Engineer: Which surface of the target does this antibody Fv cover?

Analyst: The target is competence protein ComEA from Pelagibaculum spongiae, possibly just one domain of it. The Fv covers one face of a helix, the loop that follows, a neighbouring loop and the C-terminus. All complexes here are modelled, so structures and binding outcomes are predictions, not measurements.

Engineer: The target sequence is MATAESSTKSTLAQTAVQAESVIDINQASAEQIADALKGVGLSKAQAIVAYREVHGPFVKAEELIKVKGIGQSTVAKNIQRIQINLQ

The starting design is VH: EVQLVQSGAEVKKPGESLKISCKGSGYTSTHDRIGWVRQMPGKGLEWMGVIHPNMGVTRYSPSFQGQVTISADKSISTAYLQWSSLKASDTAMYYCARVMNSSSPRSYLNGMDVWGKGTTVTVSS VL: QSVLTQPPSASGTPGQRVTISCSGSSSDLGRALFYWYQQLPGTAPKLFIYRNNKRASGVPDRFSGSKSGTSASLAISGLRSEDEADYYCAAALRLNGDTVFGTGTKVTVL

Computed backbone of the complex, before any changes:
């Protein structure tokens, strides 16, 4: 009973996470990035935008670690929320 | 209304250090990127690199990576170009320029719409 | 290494059309955005054409830009004496936004 309910909650939580909004890291504003990514406040989101404006678009999510204040753990936490479009 | 005011002409000897400045006024914002361009006497324009002053993010042309330092002090809307040890071949005009503002994802491709008047640097024995 | 080559000089009489080529051969120029700058003697460059073919504010409509593959062209129709200047093309490379300047063209009005 507790195991079955715990399994059901885990499944629903995974579904909810997969249904969360995905942002395009190359198009989203700093405000949209800060709203969408866990552990990324406005200051870090502004650094992400500044980085892409200087170095060009991100090709893959792992490149976010080049942004000051963004480490591998932050990228891993958010990997399912990050979309990369190159236009 | 946007203006970039560059520091005055410099006459230096080889081996000396130098830091020249580019101060923004008018509508310049902490989001305005500032590019640096060299023009040697009688020669063409050479892109040196760019900085986002608010975040301190910098990119250099491959030809200038490791040769100069681009920096900024956002509290006074000023970008800098710096040499630790000048050479005679550094004799040139140095322009700063604002990269055009846009909120487009392609803003990293924007050109330079506002230019400073330039700083003449002369390096001779 | 991307290189943009321009003719060293071009000339015309008042009222003529002058074109300036900006030739690139590197494949990374095919998706680049091209710009044109005018430099009057003793002055800073001024943006004339941006994003291949758009005129900057205050630039007369007799200036036009175009792009073909890895190359660009500036045309000056109705040439005037005040158009005597150096003209530089530039490309913003698609991958990283680096700027590459052309070699420059001195336009003389005869």
């Amino acid at each position: 009973m507790a195991t079955a309910e715990s399994s059901t909650k885990s499944t629903l939580a995974q579904t909810a996470v997969q249904a969360e909004s995905v942002i395009d890291i190359n198009q989203a504003s700093a405000e949209q990035i800060a709203d969408a990514l866990k552990g990324v406040g406005l200051s870090k989101a502004q650094a992400i935008v500044a980085y892409r404006e200087v170095h060009g678009p991100f090709v893959k999510a792992e490149e976010l670690i080049k942004v000051k204040g963004i480490g591998q753990s932050t990228v891993a936490k958010n990997i399912q929320r990050i979309q990369i479009n190159l236009q | 209304e946007v203006q970039l005011v560059q520091s005055g002409a410099e006459v230096k000897k080889p081996g000396e250090s130098l830091k020249i400045s580019c101060k923004g006024s008018g509508y310049t914002s902490t989001h305005d990127r500032i590019g640096w361009v060299r023009q040697m006497p009688g020669k063409g324009l050479e892109w040196m690199g760019v900085i986002h002053p608010n975040m301190g993010v910098t990119r250099y042309s491959p030809s200038f990576q490791g040769q100069v330092t681009i920096s900024a002090d956002k509290s006074i809307s000023t970008a800098y170009l710096q040499w630790s040890s000048l050479k005679a071949s550094d004799t040139a005009m140095y322009y700063c320029a604002r990269v055009m503002n846009s909120s487009s994802p392609r803003s990293y491709l924007n050109g330079m719409d506002v230019w400073g008047k330039g700083t003449t640097v002369t390096v001779s024995s | 290494q991307s290189v943009l080559t321009q003719p060293p000089s071009a000339s015309g009489t008042p009222g003529q059309r002058v074109t300036i080529s900006c030739s690139g051969s590197s494949s990374d120029l095919g998706r680049a955005l091209f710009y044109w700058y005018q430099q009057l003697p003793g002055t800073a460059p001024k943006l004339f054409i941006y994003r291949n073919n758009k005129r900057a504010s205050g630039v007369p409509d007799r200036f036009s830009g175009s792009k073909s593959g890895t190359s660009a062209s500036l045309a000056i129709s109705g040439l005037r004496s005040e158009d005597e200047a150096d003209y530089y093309c530039a490309a913003a490379l698609r991958l990283n936004g680096d700027t590459v300047f052309g070699t420059g063209t001195k336009v003389t009005v005869l």

I number each chain sequentially, marking heavy-chain residues H: and light-chain residues L:, with no prefix for the target. What does H:Tyr108Glu do?

Analyst: H:Tyr108, in CDR-H3, lies against Glu53, Gly56 and Pro57, where the helix ends. The variant is a much poorer predicted binder, with no reliable placement on the target. Glutamate probably fails to replace the ring's flat packing surface, and it brings negative charge near Glu53.

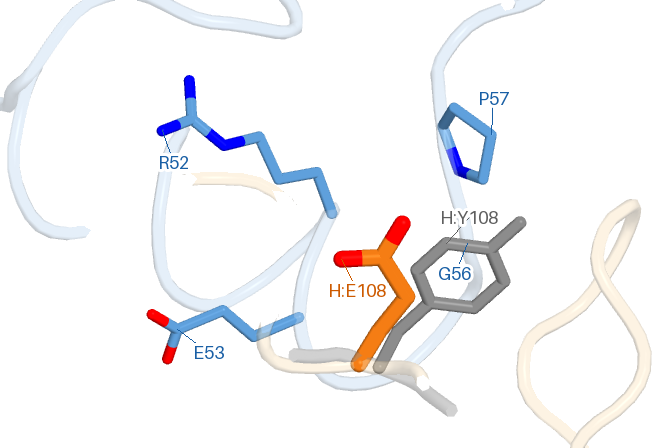
H:Tyr108Glu near Arg52, Glu53, Gly56 and Pro57, with the old side chain gray, the new one orange and target residues blue. Each close-up shows one of several predicted models, with close polar atoms joined by dashes; the description keeps to bonds found in a majority of the models.

Engineer: What about H:Asp32Glu with H:Ser107Val?

Analyst: H:Asp32 in CDR-H1 has no consistent target contact, and H:Ser107 in CDR-H3 only grazes Glu53. Predicted binding is sharply reduced, and no dependable complex emerges. Valine may suit an acidic neighbour less well than a hydroxyl does, but either substitution could be responsible.

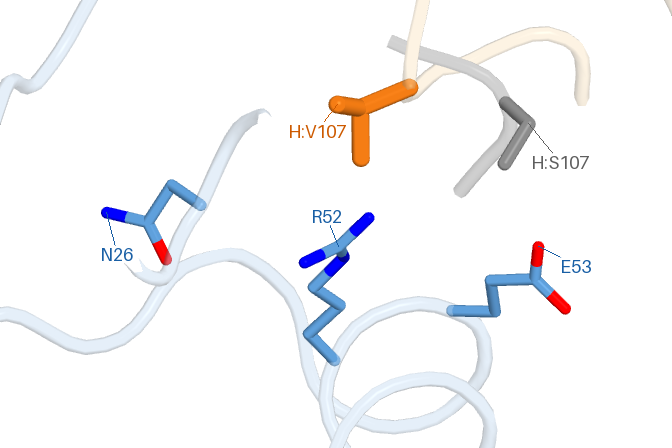
H:Ser107Val, overlaid on the earlier design's pose, with Asn26, Arg52 and Glu53.

Engineer: And H:Ser29Phe together with L:Asn96Arg?

Analyst: H:Ser29 in CDR-H1 makes no lasting contact, while L:Asn96 in CDR-L3 brushes Val54, His55 and Gly56. The pair is expected to hurt badly, leaving the binding orientation uncertain. Arginine might crowd the helix end, or phenylalanine might reshape CDR-H1.

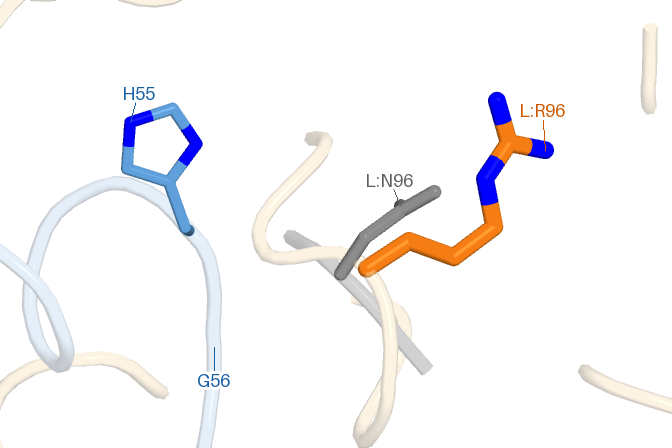
L:Asn96Arg beside His55 and Gly56.

Engineer: How does H:Pro105Gly fare?

Analyst: H:Pro105 in CDR-H3 rests against Gln27. Predicted binding is greatly reduced, and the variant has no convincing docked position. Proline restricts the backbone while glycine frees it, so the loop probably loses both a packing surface and some of its shape.

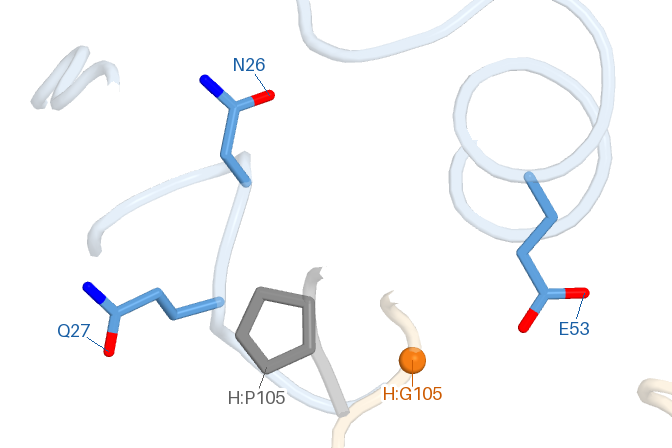
H:Pro105Gly, overlaid on the earlier design's pose, with Asn26, Gln27 and Glu53.

Engineer: Suppose we combine H:Arg59Gln and H:Tyr108Leu.

Analyst: H:Arg59 in CDR-H2 lies along Val54 and His55 and hydrogen-bonds to the latter. H:Tyr108 covers Glu53, Gly56 and Pro57. This is a far poorer predicted binder, with no trustworthy pose. Glutamine has less reach and leucine has no flat ring, so two grips on the helix end may loosen at once.

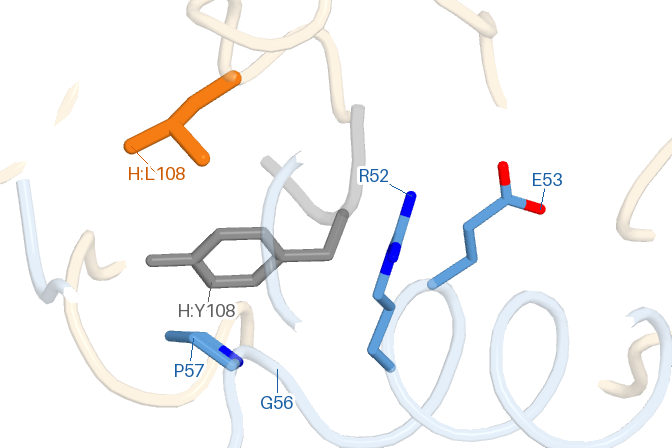
H:Tyr108Leu, overlaid on the earlier design's pose, with Arg52, Glu53, Gly56 and Pro57.

Engineer: What happens with H:Met55Phe?

Analyst: H:Met55 in CDR-H2 sits on Gln46, Ala47 and Ala50, along the helix face. Predicted binding is improved, making this the best design so far. Phenylalanine touches the same residues, although H:Val57 loses its contact with Ala50. The small alanines leave a shallow nonpolar patch, which a rigid ring plausibly covers better than flexible methionine.

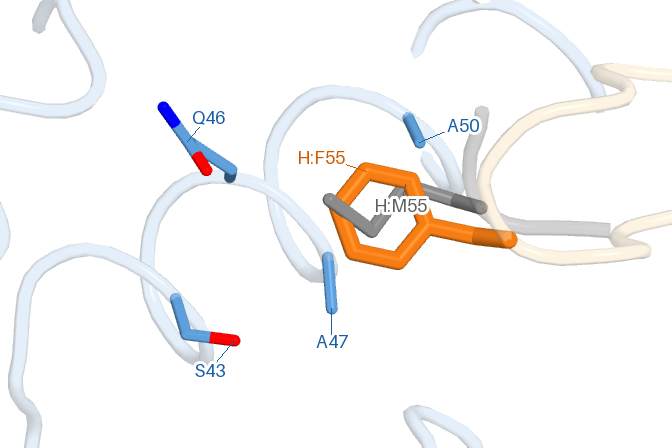
H:Met55Phe against Ser43, Gln46, Ala47 and Ala50.

Engineer: Keeping H:Phe55, what about H:Pro105Gly plus L:Arg94Tyr?

Analyst: H:Pro105 contacts Gln27, and L:Arg94 in CDR-L3 now only skims Pro57. Predicted binding is reduced relative to the best design so far, so neither is kept. The tyrosine hydrogen-bonds to the backbone of Leu86 and Gln87, while the glycine scarcely reaches Asn26 and Gln27. Given its earlier result, glycine is the likelier cause.

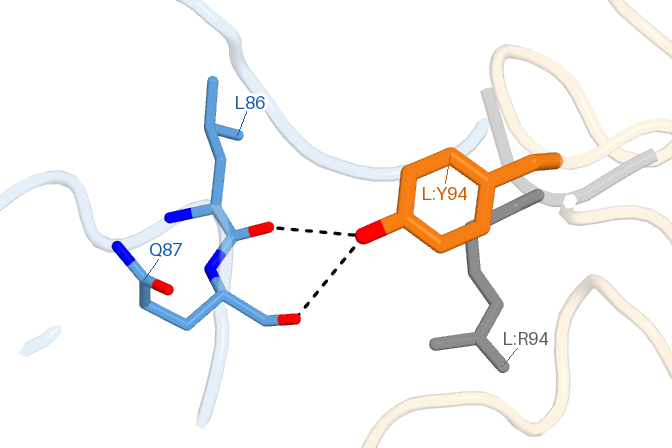
L:Arg94Tyr beside Leu86 and Gln87.

Engineer: What does L:Asn96Tyr do?

Analyst: L:Asn96 lightly touches Val54, His55 and Gly56. The substitution is expected to hurt considerably. Tyrosine only grazes His55, and a hydrogen bond from H:Ser107 to Glu53, present in the best design so far, disappears. A bulky residue here may shift how the Fv sits, which would also fit the arginine variant.

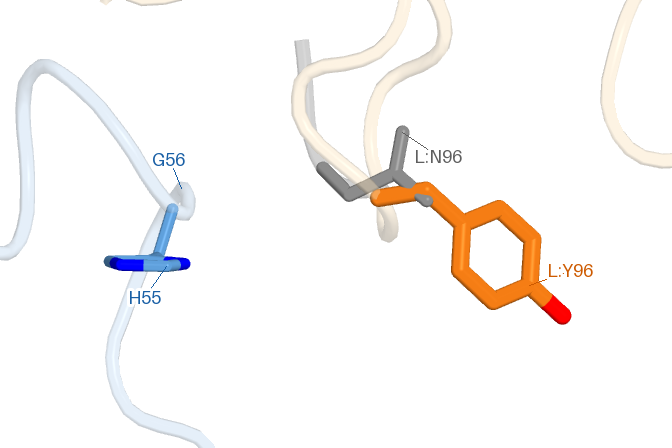
L:Asn96Tyr beside His55 and Gly56.

Engineer: How about H:Arg106Gln with H:Tyr108Asp?

Analyst: Within CDR-H3, H:Arg106 just reaches Gln87, and H:Tyr108 lies over Glu53, Gly56 and Pro57. The variant is a much poorer predicted binder and has no well-defined pose. Aspartate probably repeats glutamate's problem near Glu53, though losing the arginine may contribute.

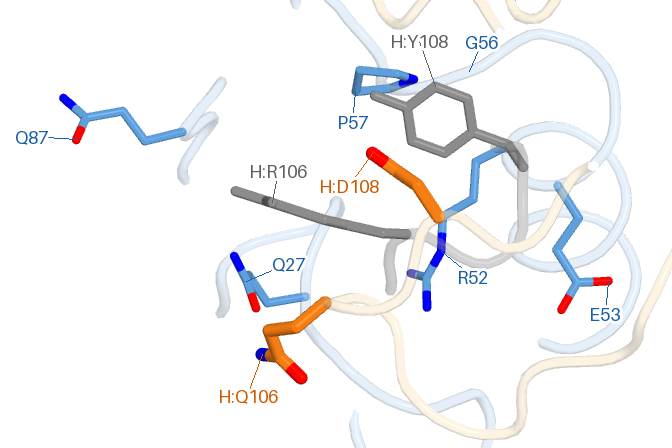
H:Tyr108Asp and H:Arg106Gln, overlaid on the earlier design's pose, with Gln27, Arg52, Glu53, Gly56, Pro57 and Gln87.

Engineer: And H:Pro105Gly alone, with H:Phe55 present?

Analyst: The proline still leans on Gln27. Predicted binding is strongly reduced, and no credible placement remains, again suggesting a loosened loop. The loss was smaller when L:Arg94Tyr accompanied it, which hints that the tyrosine partly compensated.

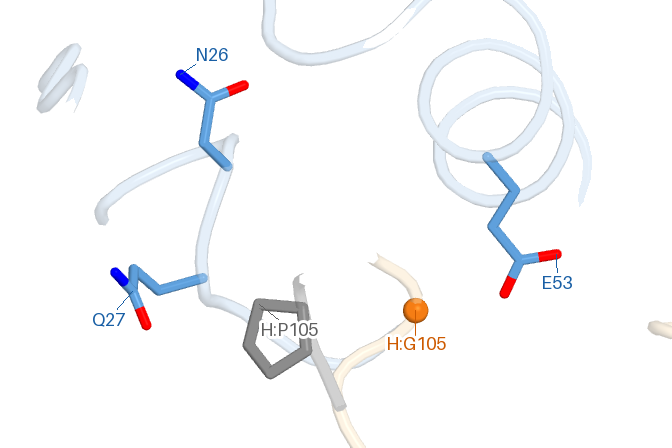
H:Pro105Gly, overlaid on the earlier design's pose, near Asn26, Gln27 and Glu53.

Engineer: What comes of H:Phe55Gly?

Analyst: H:Phe55 covers Gln46, Ala47 and Ala50. Removing it is expected to hurt severely, and the complex becomes uncertain. Glycine presumably leaves the patch bare. The predicted order of phenylalanine, then methionine, then glycine suggests a need for substantial nonpolar surface here.

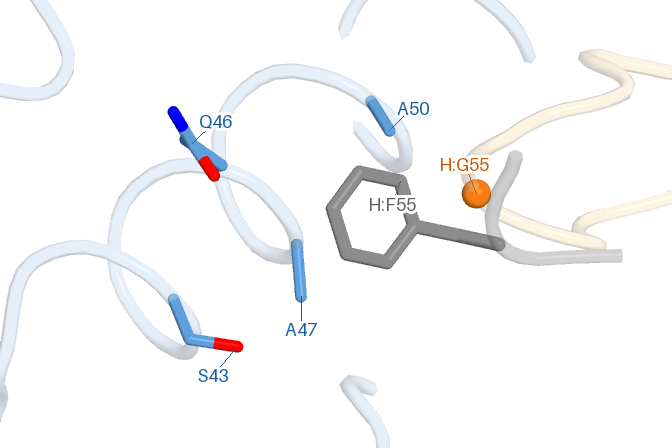
H:Phe55Gly, overlaid on the earlier design's pose, with Ser43, Gln46, Ala47 and Ala50.

Engineer: Consider H:Val57Tyr with H:Tyr108Arg.

Analyst: H:Val57 in CDR-H2 nestles against Tyr51 and Val54, while H:Tyr108 spans Glu53, Gly56 and Pro57. The result is a poorer predicted binder. H:Tyr57 keeps valine's partners, adds Ala50 and hydrogen-bonds to the Lys68 backbone. H:Arg108 lies against Glu53 and hydrogen-bonds to the Arg52 backbone, but misses Gly56 and Pro57. The bond from H:Ser107 to Glu53 also goes. Those losses may outweigh the gains, though the two substitutions cannot be judged separately.

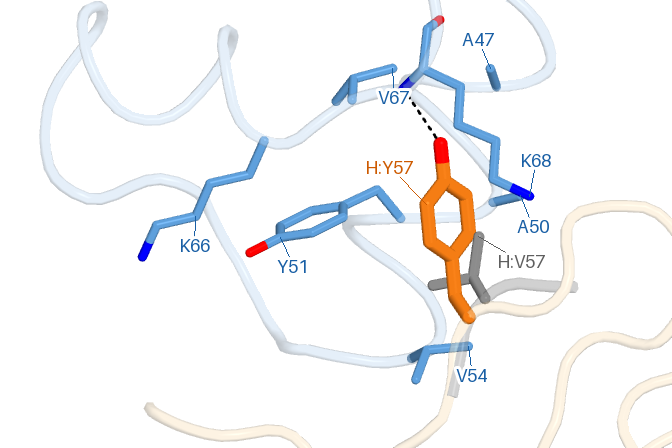
H:Val57Tyr among Ala47, Ala50, Tyr51, Val54, Lys66, Val67 and Lys68.

Engineer: What about H:Thr58Tyr with L:Arg94Tyr?

Analyst: H:Thr58 in CDR-H2 hydrogen-bonds to His55 through its own backbone, and L:Arg94 has only a glancing contact with Pro57. This is a better predicted binder and becomes the best design so far. H:Tyr58 retains the backbone bond, while L:Tyr94 lies against Gln87 and hydrogen-bonds to its backbone. A ring with a hydroxyl seems well suited to the C-terminus, offering both packing and a polar contact. Still, the gain belongs to the pair, and the contacts show no added role for H:Tyr58.

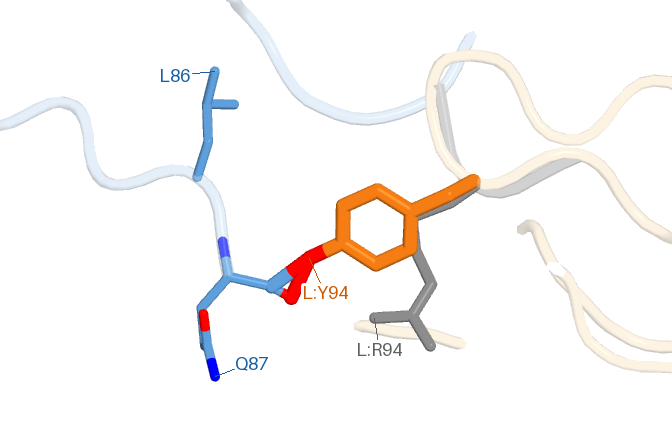
L:Arg94Tyr next to Leu86 and Gln87.

Engineer: With both tyrosines carried forward, how does H:Pro105Gly do?

Analyst: H:Pro105 remains against Gln27. Predicted binding is markedly reduced. The variant keeps a pose, but glycine makes only faint contact with Asn26 and Gln27. Proline's packing and stiffness appear to matter in every background tried.

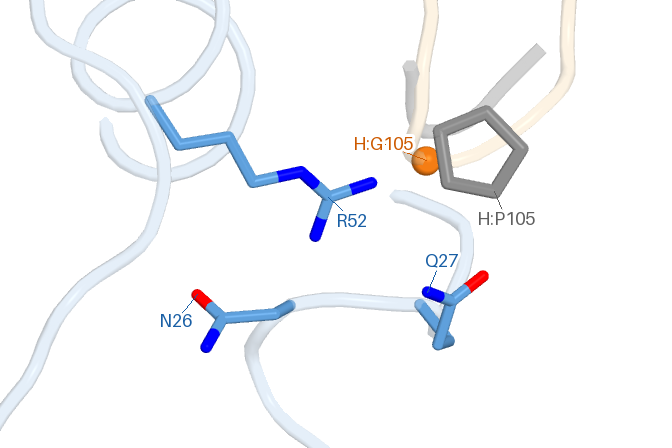
H:Pro105Gly near Asn26, Gln27 and Arg52.

Engineer: And H:Ser107Val paired with L:Leu29Ser?

Analyst: H:Ser107 hydrogen-bonds to Glu53, and L:Leu29 in CDR-L1 has no regular target contact. The combination is expected to hurt a great deal. Neither new residue holds a contact with the target. Valine lacks the hydroxyl for that bond, a plausible cause, but losing leucine could also unsettle CDR-L1.

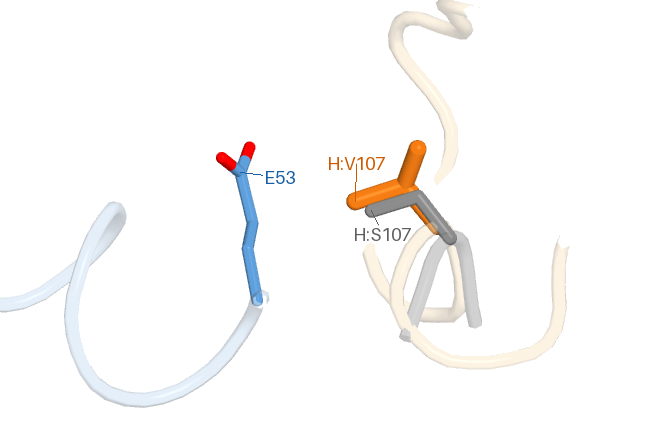
H:Ser107Val beside Glu53.

Engineer: Which design is best overall?

Analyst: The one carrying H:Met55Phe, H:Thr58Tyr and L:Arg94Tyr. It is a far better predicted binder than the start, although confidence in its modelled interface is only moderate.

Its sequence is VH: EVQLVQSGAEVKKPGESLKISCKGSGYTSTHDRIGWVRQMPGKGLEWMGVIHPNFGVYRYSPSFQGQVTISADKSISTAYLQWSSLKASDTAMYYCARVMNSSSPRSYLNGMDVWGKGTTVTVSS VL: QSVLTQPPSASGTPGQRVTISCSGSSSDLGRALFYWYQQLPGTAPKLFIYRNNKRASGVPDRFSGSKSGTSASLAISGLRSEDEADYYCAAALYLNGDTVFGTGTKVTVL

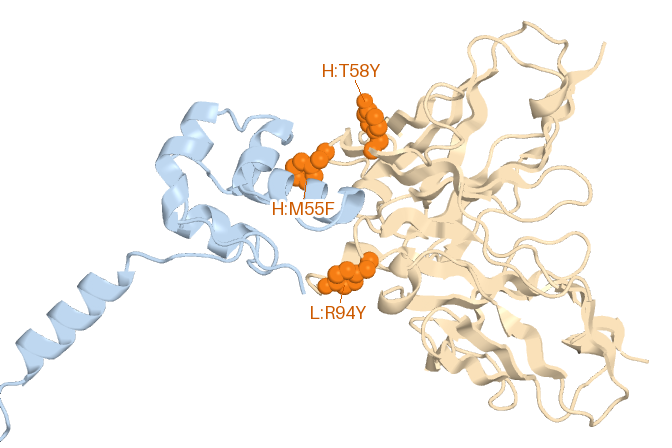
The whole final complex, with the target pale blue, the binder pale orange and side chains that differ from the start as orange spheres.

Engineer: So what does this target want from a binder?

Analyst: The predictions favor nonpolar cover along the helix, especially an aromatic ring at H:55 over Gln46, Ala47 and Ala50. H:His52 also contacts Ala50, and H:Val57 meets Tyr51 and Val54. At the helix end, they favor keeping H:Tyr108 across Glu53, Gly56 and Pro57, and a small hydrogen-bond donor, H:Ser107, facing Glu53. H:Arg33 bonds to the Glu53 backbone, H:Arg59 lies on Val54 and His55, and the H:58 backbone bonds to His55, though none of these was changed alone. At the edges, rigid H:Pro105 suits Gln27, and tyrosine at L:94 appears to suit Gln87.

The predictions argue against glycine at H:55 or H:105, acidic residues at H:108 and bulky ones at L:96. Less certainly, they argue against losing the hydroxyl at H:107. New contacts are not expected to be enough if the hold around Glu53 and Pro57 slips.